Designing a Minibinder for the Minor Tail Protein

The starting design is a 73-residue minibinder with three helices, set against a minor tail protein, or possibly one domain of it. The structures and binding outcomes here are all computed, and none comes from an experiment.

Target sequence: MSIANYLENKVLDKVFRNTDFTVSGAWVRLHTGDPGEDGTANGATETTRKSATFGSAASSGSISTTADMTWTSYPAAETITHISLWDASTAGNALWKGALTASRTLAIGNTFTISSGSLTITLD

Starting binder: MSEERLEELLKEFPPEEMDRRFRERSPKLMEDLRKELPDDLFALAMIAAVSVMKKIEELAERARKEREKRGES

Predicted structure:
């Protein structure tokens, strides 16, 4: 997972310009390619975002999801290769983005699940 | 506002100075965010801050290596 432009700039502005910011939430969107630095590229046909729940654990510089995120009745035949993490369920700002460890090819009517613990944001 | 903000700051501060100032100020950043965010969102913000710190550290190291290559001190 890589930091998106919005969040990077907010951190920089807080540190160097004393401009406060907050993080309002965490929601995952699916992508069929690299989302880009703003998270707006290559969005999947499925536009619904799912709430990401992370553990509070300071487990050695990474944080992982603690609940499943499931998309049912998938609306298209396409391959999911990337995700983005957003601060809102609609609109909002991309915070993080990254490639799946393994792409998933979906058909219409399929179910896609990002299992608990399988989405990790790591200090690297 | 992509990496444009980082490039702007690099005009004001050499990479080594940015690294020093970021490290110096990051405890206050974390303290401020911990007061306002639930634990999980705070953890995300903390990882974001470390991600930015690592970017700045890389820039500082790159600048250091470039000076060594030219034989500067």
């Amino acid at each position: 997972m890589s930091i998106a432009n919005y969040l990077e700039n907010k951190v920089l502005d807080k540190v160097f310009r004393n401009t406060d910011f907050t993080v309002s939430g965490a929601w995952v969107r699916l992508h069929t390619g690299d989302p880009g630095e703003d998270g707006t590229a290559n969005g999947a046909t499925e536009t619904t975002r799912k709430s990401a729940t992370f553990g509070s654990a300071a487990s050695s510089g990474s944080i992982s999801t603690t609940a499943d995120m499931t998309w049912t009745s998938y609306p298209a035949a396409e391959t999911i290769t990337h995700i983005s993490l957003w601060d809102a369920s609609t609109a909002g700002n991309a915070l993080w983005k990254g490639a799946l460890t393994a792409s998933r090819t979906l058909a219409i009517g399929n179910t896609f699940t990002i299992s608990s613990g399988s989405l990790t944001i790591t200090l690297d | 506002m992509s990496e444009e903000r980082l490039e702007e700051l690099l005009k004001e501060f050499p990479p080594e100075e940015m690294d020093r100032r970021f490290r110096e100020r990051s405890p206050k950043l974390m303290e401020d965010l911990r007061k306002e965010l639930p634990d999980d969102l705070f953890a995300l913000a903390m990882i974001a801050a470390v991600s930015v710190m690592k970017k700045i550290e890389e820039l500082a190291e790159r600048a250091r290596k470039e000076r060594e290559k030219r034989g500067e001190s």

Binder helices 1 and 2 lie along a target helix, gathering around target L12, V15 and F16 and forming salt bridges to target D13, K14 and R17. Binder helix 3 covers a hydrophobic surface that includes target F54, I63, L85, W96, I121 and L123. Each variant is compared with the current lead, initially this design. Residues belong to the binder unless marked as the target's.

1. Four edits fall in helix 3: D39->P, A43->L, I47->Q and K54->A. D39 touches target S56, A43 target I63, and K54 target D124, while I47 rests on target I63, W96, I121 and L123. What is the predicted consequence for target engagement? Result: Probably stronger engagement, and all four edits enter the lead. L43 adds target G55, and Q47 hydrogen-bonds to the backbone of target G61 while staying against target W96 and I121. P39 and A54 make no steady contact. A glutamine may suit this spot by both packing and bonding, though no edit is isolated.

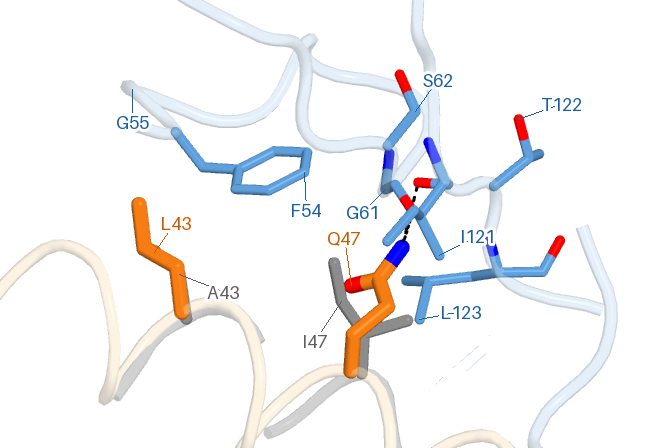
I47->Q and A43->L near target G55, G61 and I121, with old side chains gray, new ones orange and target residues blue. Dashes in these pictures mark polar contacts in a single prediction; the text goes by what most predictions agree on, which may be fewer bonds.

2. This variant combines R5->K, E7->A, L44->I and V52->Q. R5 forms a salt bridge with target D13, and E7 has no steady partner. L44 packs against target I63, L85 and W96, and V52 against target E8, V11 and L12. How would you characterise the predicted binding? Result: Greatly impaired. The binder shifts, I44 touches only target I121, and Q52 loses target V11, although K5 keeps the salt bridge. A polar amide at 52 may sit poorly on that hydrophobic helix face.

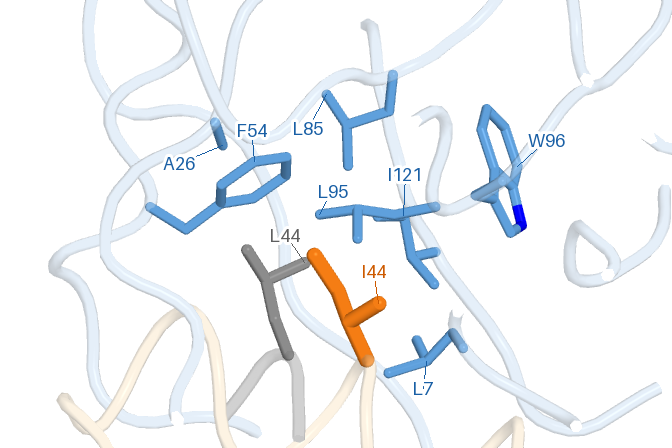
L44->I among target L85, W96 and I121.

3. The edits are E3->Q, F22->R, L43->F and A48->I. E3 has no steady contact, F22 covers target V11, V15 and F16, L43 meets target G55 and I63, and A48 meets target L7. Claim: this variant is a better predicted binder than the current lead. Agree or disagree? Result: Disagree; it is predicted to bind far worse, and no reliable binding arrangement emerges. Burying an arginine among hydrophobic residues is a plausible cause, as is crowding at 43 or 48.

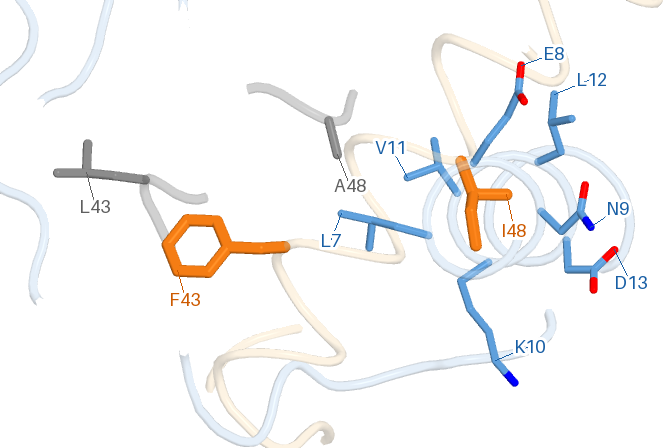
A48->I and L43->F overlaid on the lead's pose, with target L7, E8 and V11.

4. S2->T, E3->M and L6->M alter the N-terminus. S2 grazes target N5 and E37, E3 has no steady partner, and L6 touches target L12. Is this variant expected to bind worse? Result: Yes, far worse in the model. M3 gains target E8 and L12, and M6 keeps target L12, but distant L44 loses target I63 and L85. The local contacts do not explain the drop.

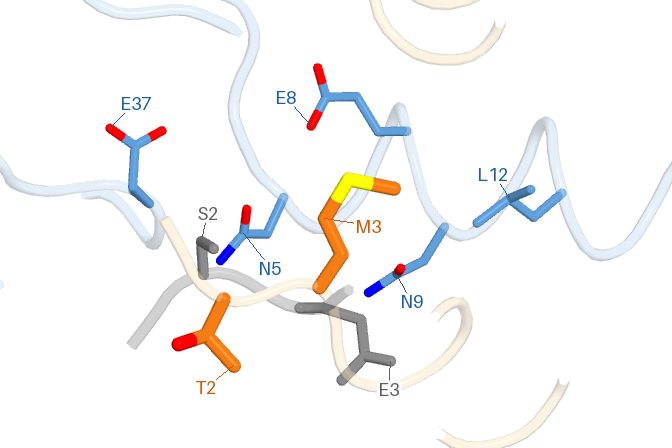
S2->T and E3->M beside target N5, E8 and L12.

5. Here the edits are L9->F, L44->F and A54->L. L9 lies on target L12 and F16, L44 sits among target I63, L85 and W96, and A54 has no steady contact. Do they bring about stronger predicted binding? Result: No, predicted binding weakens sharply, and the binder cannot be placed with confidence. Rigid rings may be too bulky for spaces that leucine fills.

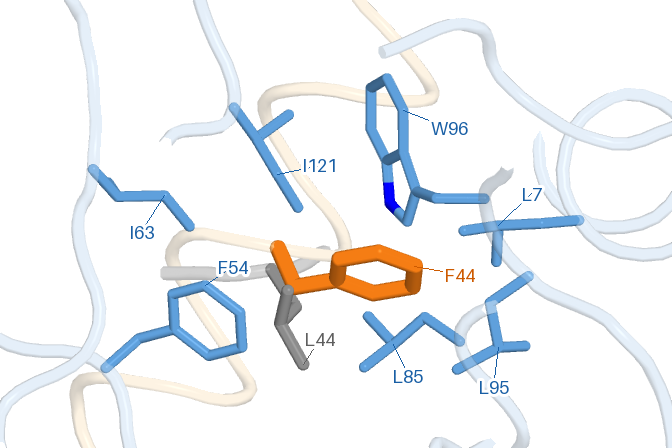
L44->F overlaid on the lead's pose, among target I63, L85 and W96.

6. This variant carries R25->W, L43->T and V50->L. R25 hydrogen-bonds to the backbone of target V15, L43 touches target G55 and I63, and V50 touches target L123. Predict the consequence for target engagement. Result: Probably much weaker engagement. W25 rests on target K14 and V15 without the hydrogen bond, T43 keeps only target I63, and L50 stays on target L123. The salt bridge from K55 to target E8 also goes. These lost polar links may contribute.

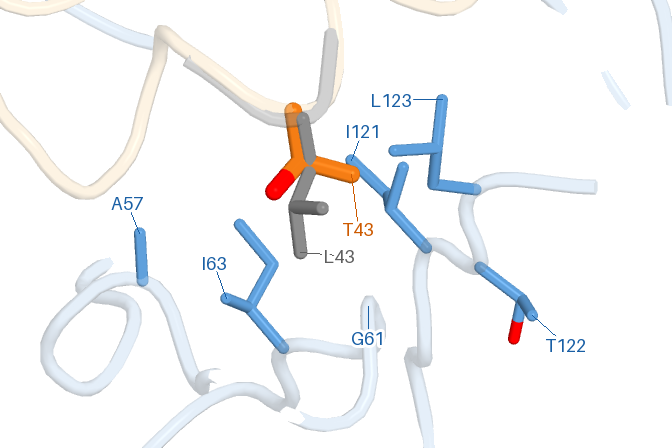
L43->T near target G61 and I63, with the old binder overlaid on the new pose.

7. R25->A and L29->A come with L41->F. R25 bonds to the backbone of target V15, L29 leans on target K14, and L41 meets target V23 and G25. Characterise the predicted binding outcome. Result: Impaired binding. The binder shifts, A29 touches target K14 and V15, and F41 adds target A26. However, A25 only grazes target V15, and F22 loses target V11. Alanine cannot supply arginine's side-chain hydrogen bond, which may be part of the cost.

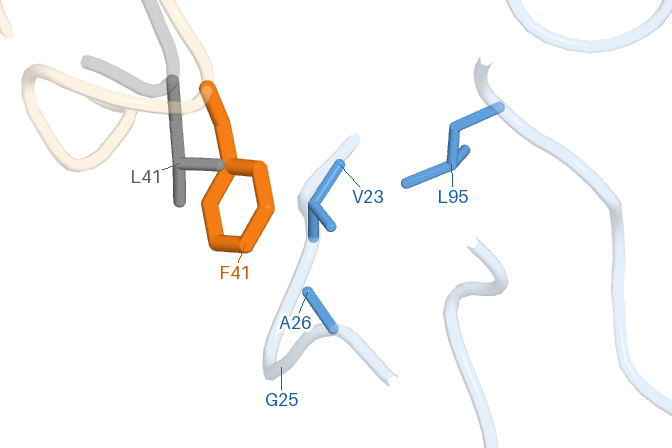
L41->F near target V23, G25 and A26, with the old binder overlaid on the new pose.

8. The edits are R5->M, E12->Q, F13->L and L41->F. R5 and E12 form salt bridges with target D13 and R17 respectively, F13 touches target F16, and L41 touches target V23 and G25. Claim: the variant is predicted to outperform the current lead. Agree or disagree? Result: Disagree; predicted binding is far worse, with no trustworthy placement. Removing both charges rules out two salt bridges, a likely contributor.

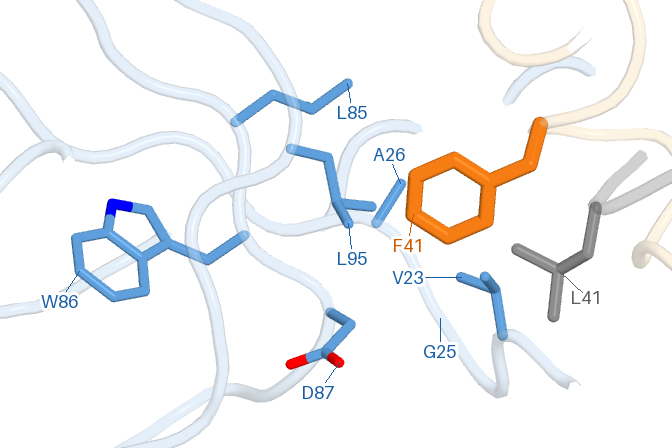
L41->F with target V23, A26 and L95.

9. This variant joins S2->R, A49->E and V52->I. S2 brushes target N5 and E37, A49 brushes target V11, and V52 packs against target E8, V11 and L12. Is it expected to bind worse? Result: Yes, the prediction is far worse, and the complex is left uncertain. Glutamate at 49 would put a charge beside a hydrophobic residue, and 52 may have little room for anything larger than valine.

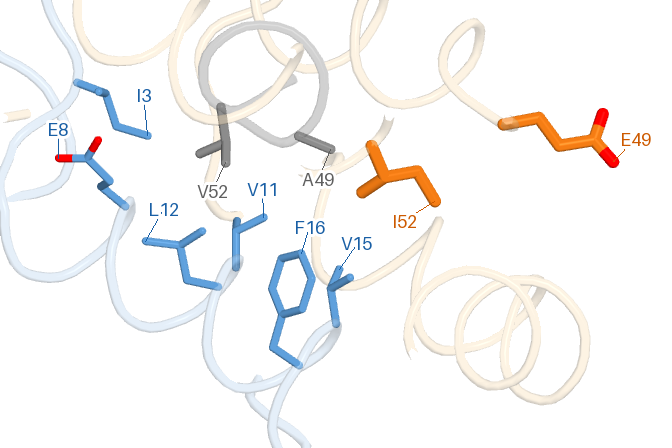
V52->I and A49->E overlaid on the lead's pose, near target E8, V11 and L12.

10. S2->Y, F13->Y, Q47->F and K55->H arrive together. S2 grazes target N5 and E37, F13 touches target F16, Q47 bonds to the backbone of target G61, and K55 pairs with target E8. Does stronger predicted binding follow? Result: No, it becomes much weaker. Y2 gains contacts, Y13 keeps target F16, and F47 spreads widely, from target I3 to target I63 and L123. Yet the hydrogen bond at 47 and salt bridge at 55 vanish, suggesting that broader packing need not repay lost polar interactions.

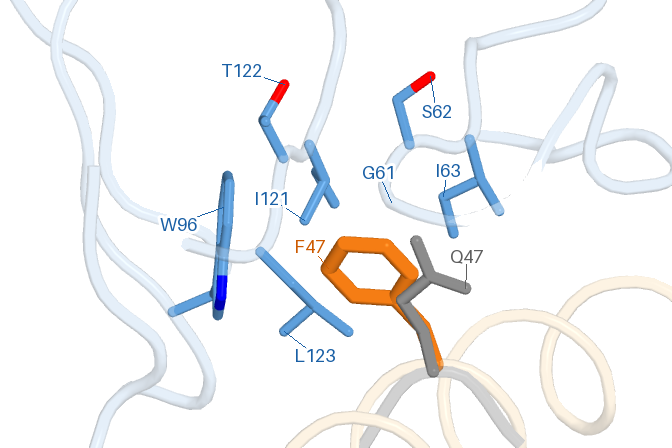
Q47->F among target G61, I63, W96 and L123.

11. The edits are M1->Y, S2->L, L33->I and L41->V. M1 and S2 lightly touch target N5, L33 meets target F21, and L41 meets target V23 and G25. What is the predicted effect on engagement? Result: Probably much weaker engagement, with no dependable model of the complex. The earlier contacts point to no clear cause.

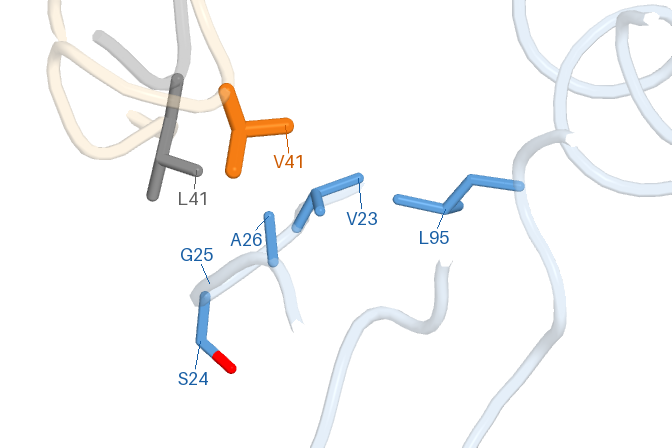
L41->V near target V23, G25 and L95.

12. This variant has E36->N, L44->I and S51->M. E36 has no steady partner, L44 contacts target I63, L85 and W96, and S51 just reaches target I3 and W96. How would you characterise the predicted binding? Result: Improved binding, and the lead takes all three edits. M51 packs against target I3, W96 and L123, I44 meets target F54 and L85, and N36 remains free. Methionine plausibly fills hydrophobic space that serine leaves open. L44->I also appears in variant 2, so it does not ensure a gain.

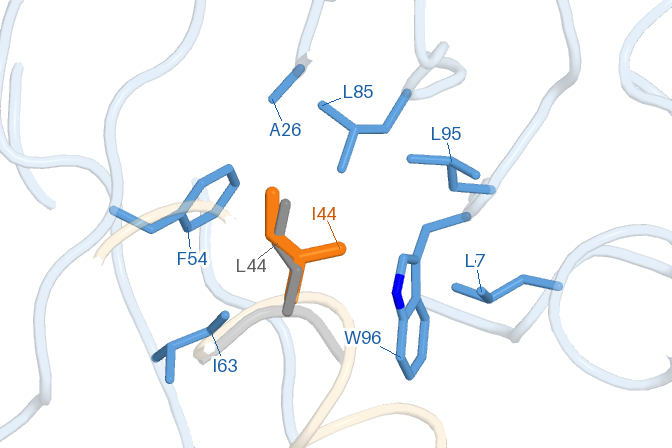
L44->I among target F54, L85 and W96.

13. The edits are F13->W, F22->M, I44->M and Q47->S. F13 touches target F16, F22 target V11, V15 and F16, and I44 target F54 and L85. Q47 now bonds to the backbone at target G61 and I121. Claim: predicted binding beats the current lead's. Agree or disagree? Result: Disagree; it is predicted to bind worse. W13 loses steady contact, M22 loses target V11, and M44 moves to target V23, L95 and W96. S47 makes neither hydrogen bond, perhaps because serine is too short.

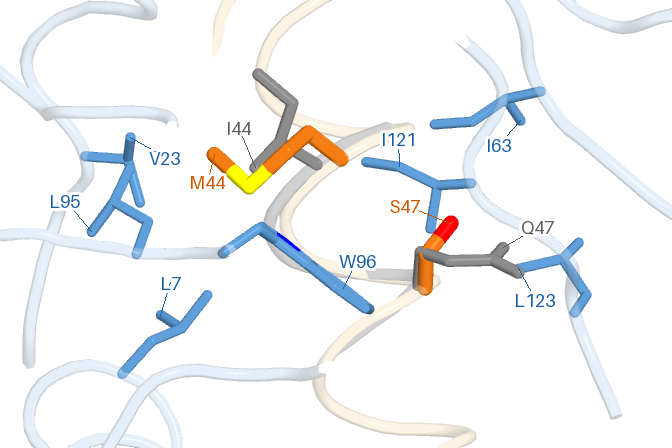
I44->M and Q47->S near target L95, W96 and L123.

14. This variant combines R5->K, D40->A, L41->I and V50->K. R5 pairs with target D13, D40 skims target A52, T53 and F54, L41 lies along target V23 to G25, and V50 touches target L123. Is it expected to bind worse? Result: No, better in the model, and all four edits join the lead. The binder shifts, A40 packs against target F54 and I63, and K50 hydrogen-bonds to the backbone of target D124. K5 keeps the salt bridge, and I41 keeps target V23. Removing a charge beside hydrophobic residues and adding a hydrogen bond may both help.

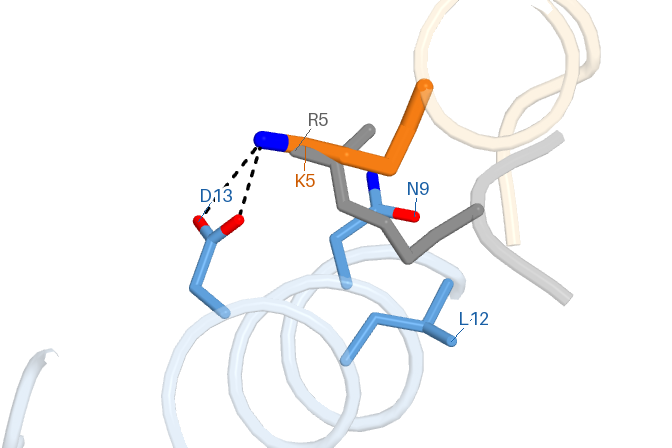
R5->K beside target N9, L12 and D13.

15. The edits are E12->D, F22->M, R25->N and S73->Q. E12 pairs with target R17, F22 covers target V11, V15 and F16, R25 bonds to the backbone of target V15, and S73 has no steady contact. Do they strengthen predicted binding? Result: No, it weakens. D12 only grazes target R17, M22 keeps just target V15, and N25 and Q73 have no steady partner. The shorter side chains at 12 and 25 probably lack the reach.

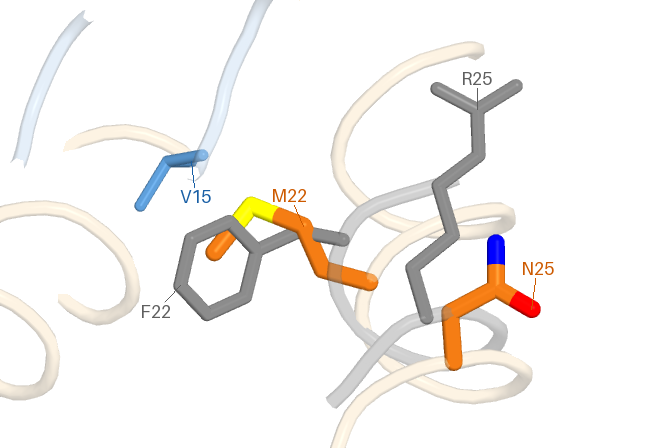
F22->M and R25->N near target V15, with the old binder overlaid on the new pose.

16. This variant carries D32->F, A40->V, I41->L and I56->E. D32 pairs with target K14 but lies near the like-charged target D20. A40 touches target F54 and I63, I41 target V23, and I56 target F16. Predict the consequence for engagement. Result: Probably much weaker engagement, and no convincing placement is found. Losing a salt bridge and putting a charge against target F16 are both plausible causes.

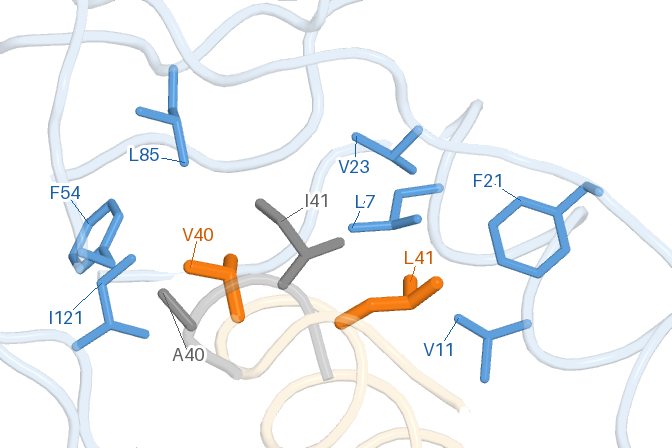
I41->L and A40->V with target V23, F54 and L85.

The best design is variant 14, which also carries the edits of variants 1 and 12. It is predicted to bind far better than the starting design, with a confidently modelled interface.

Final binder: MSEEKLEELLKEFPPEEMDRRFRERSPKLMEDLRKNLPPAIFLIAMQAAKMVMAKIEELAERARKEREKRGES

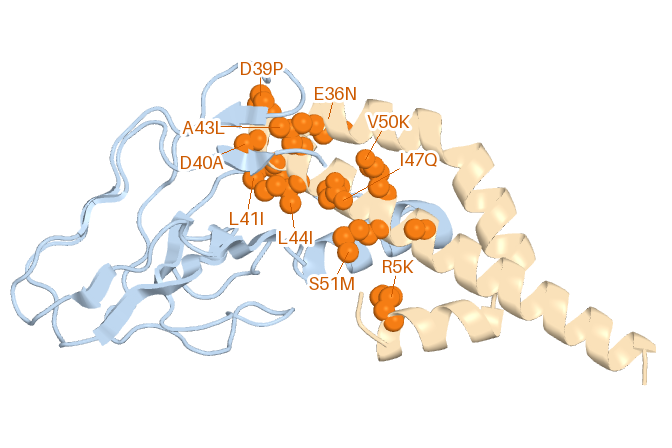
The final complex, with the target pale blue, the binder pale orange and side chains that differ from the start as orange spheres.

Because edits always come in groups, the preferences at single positions are inferences. Against the target helix, the predictions favor hydrophobic L9, F13, F22, V52 and I56 covering target V11, L12, V15 and F16, with small residues at 48 and 49. Around them they favor charged partners: lysine or arginine at 5 for target D13, glutamate at 12 for target R17, and aspartate at 32 for target K14. R25 reaches the backbone of target V15, and every variant replacing R25 or F22 fares worse.

On the target's broad hydrophobic surface, the predictions favor alanine at 40, leucine or isoleucine at 41 and 44, leucine at 43 and methionine at 51. Long polar side chains suit its edge, where Q47 and K50 both bond to the backbone of target D124 in the final model. They disfavor aromatic rings at 41, 43, 44 and 47, charges pressed against hydrophobic residues, and giving up salt bridges or hydrogen bonds for extra packing.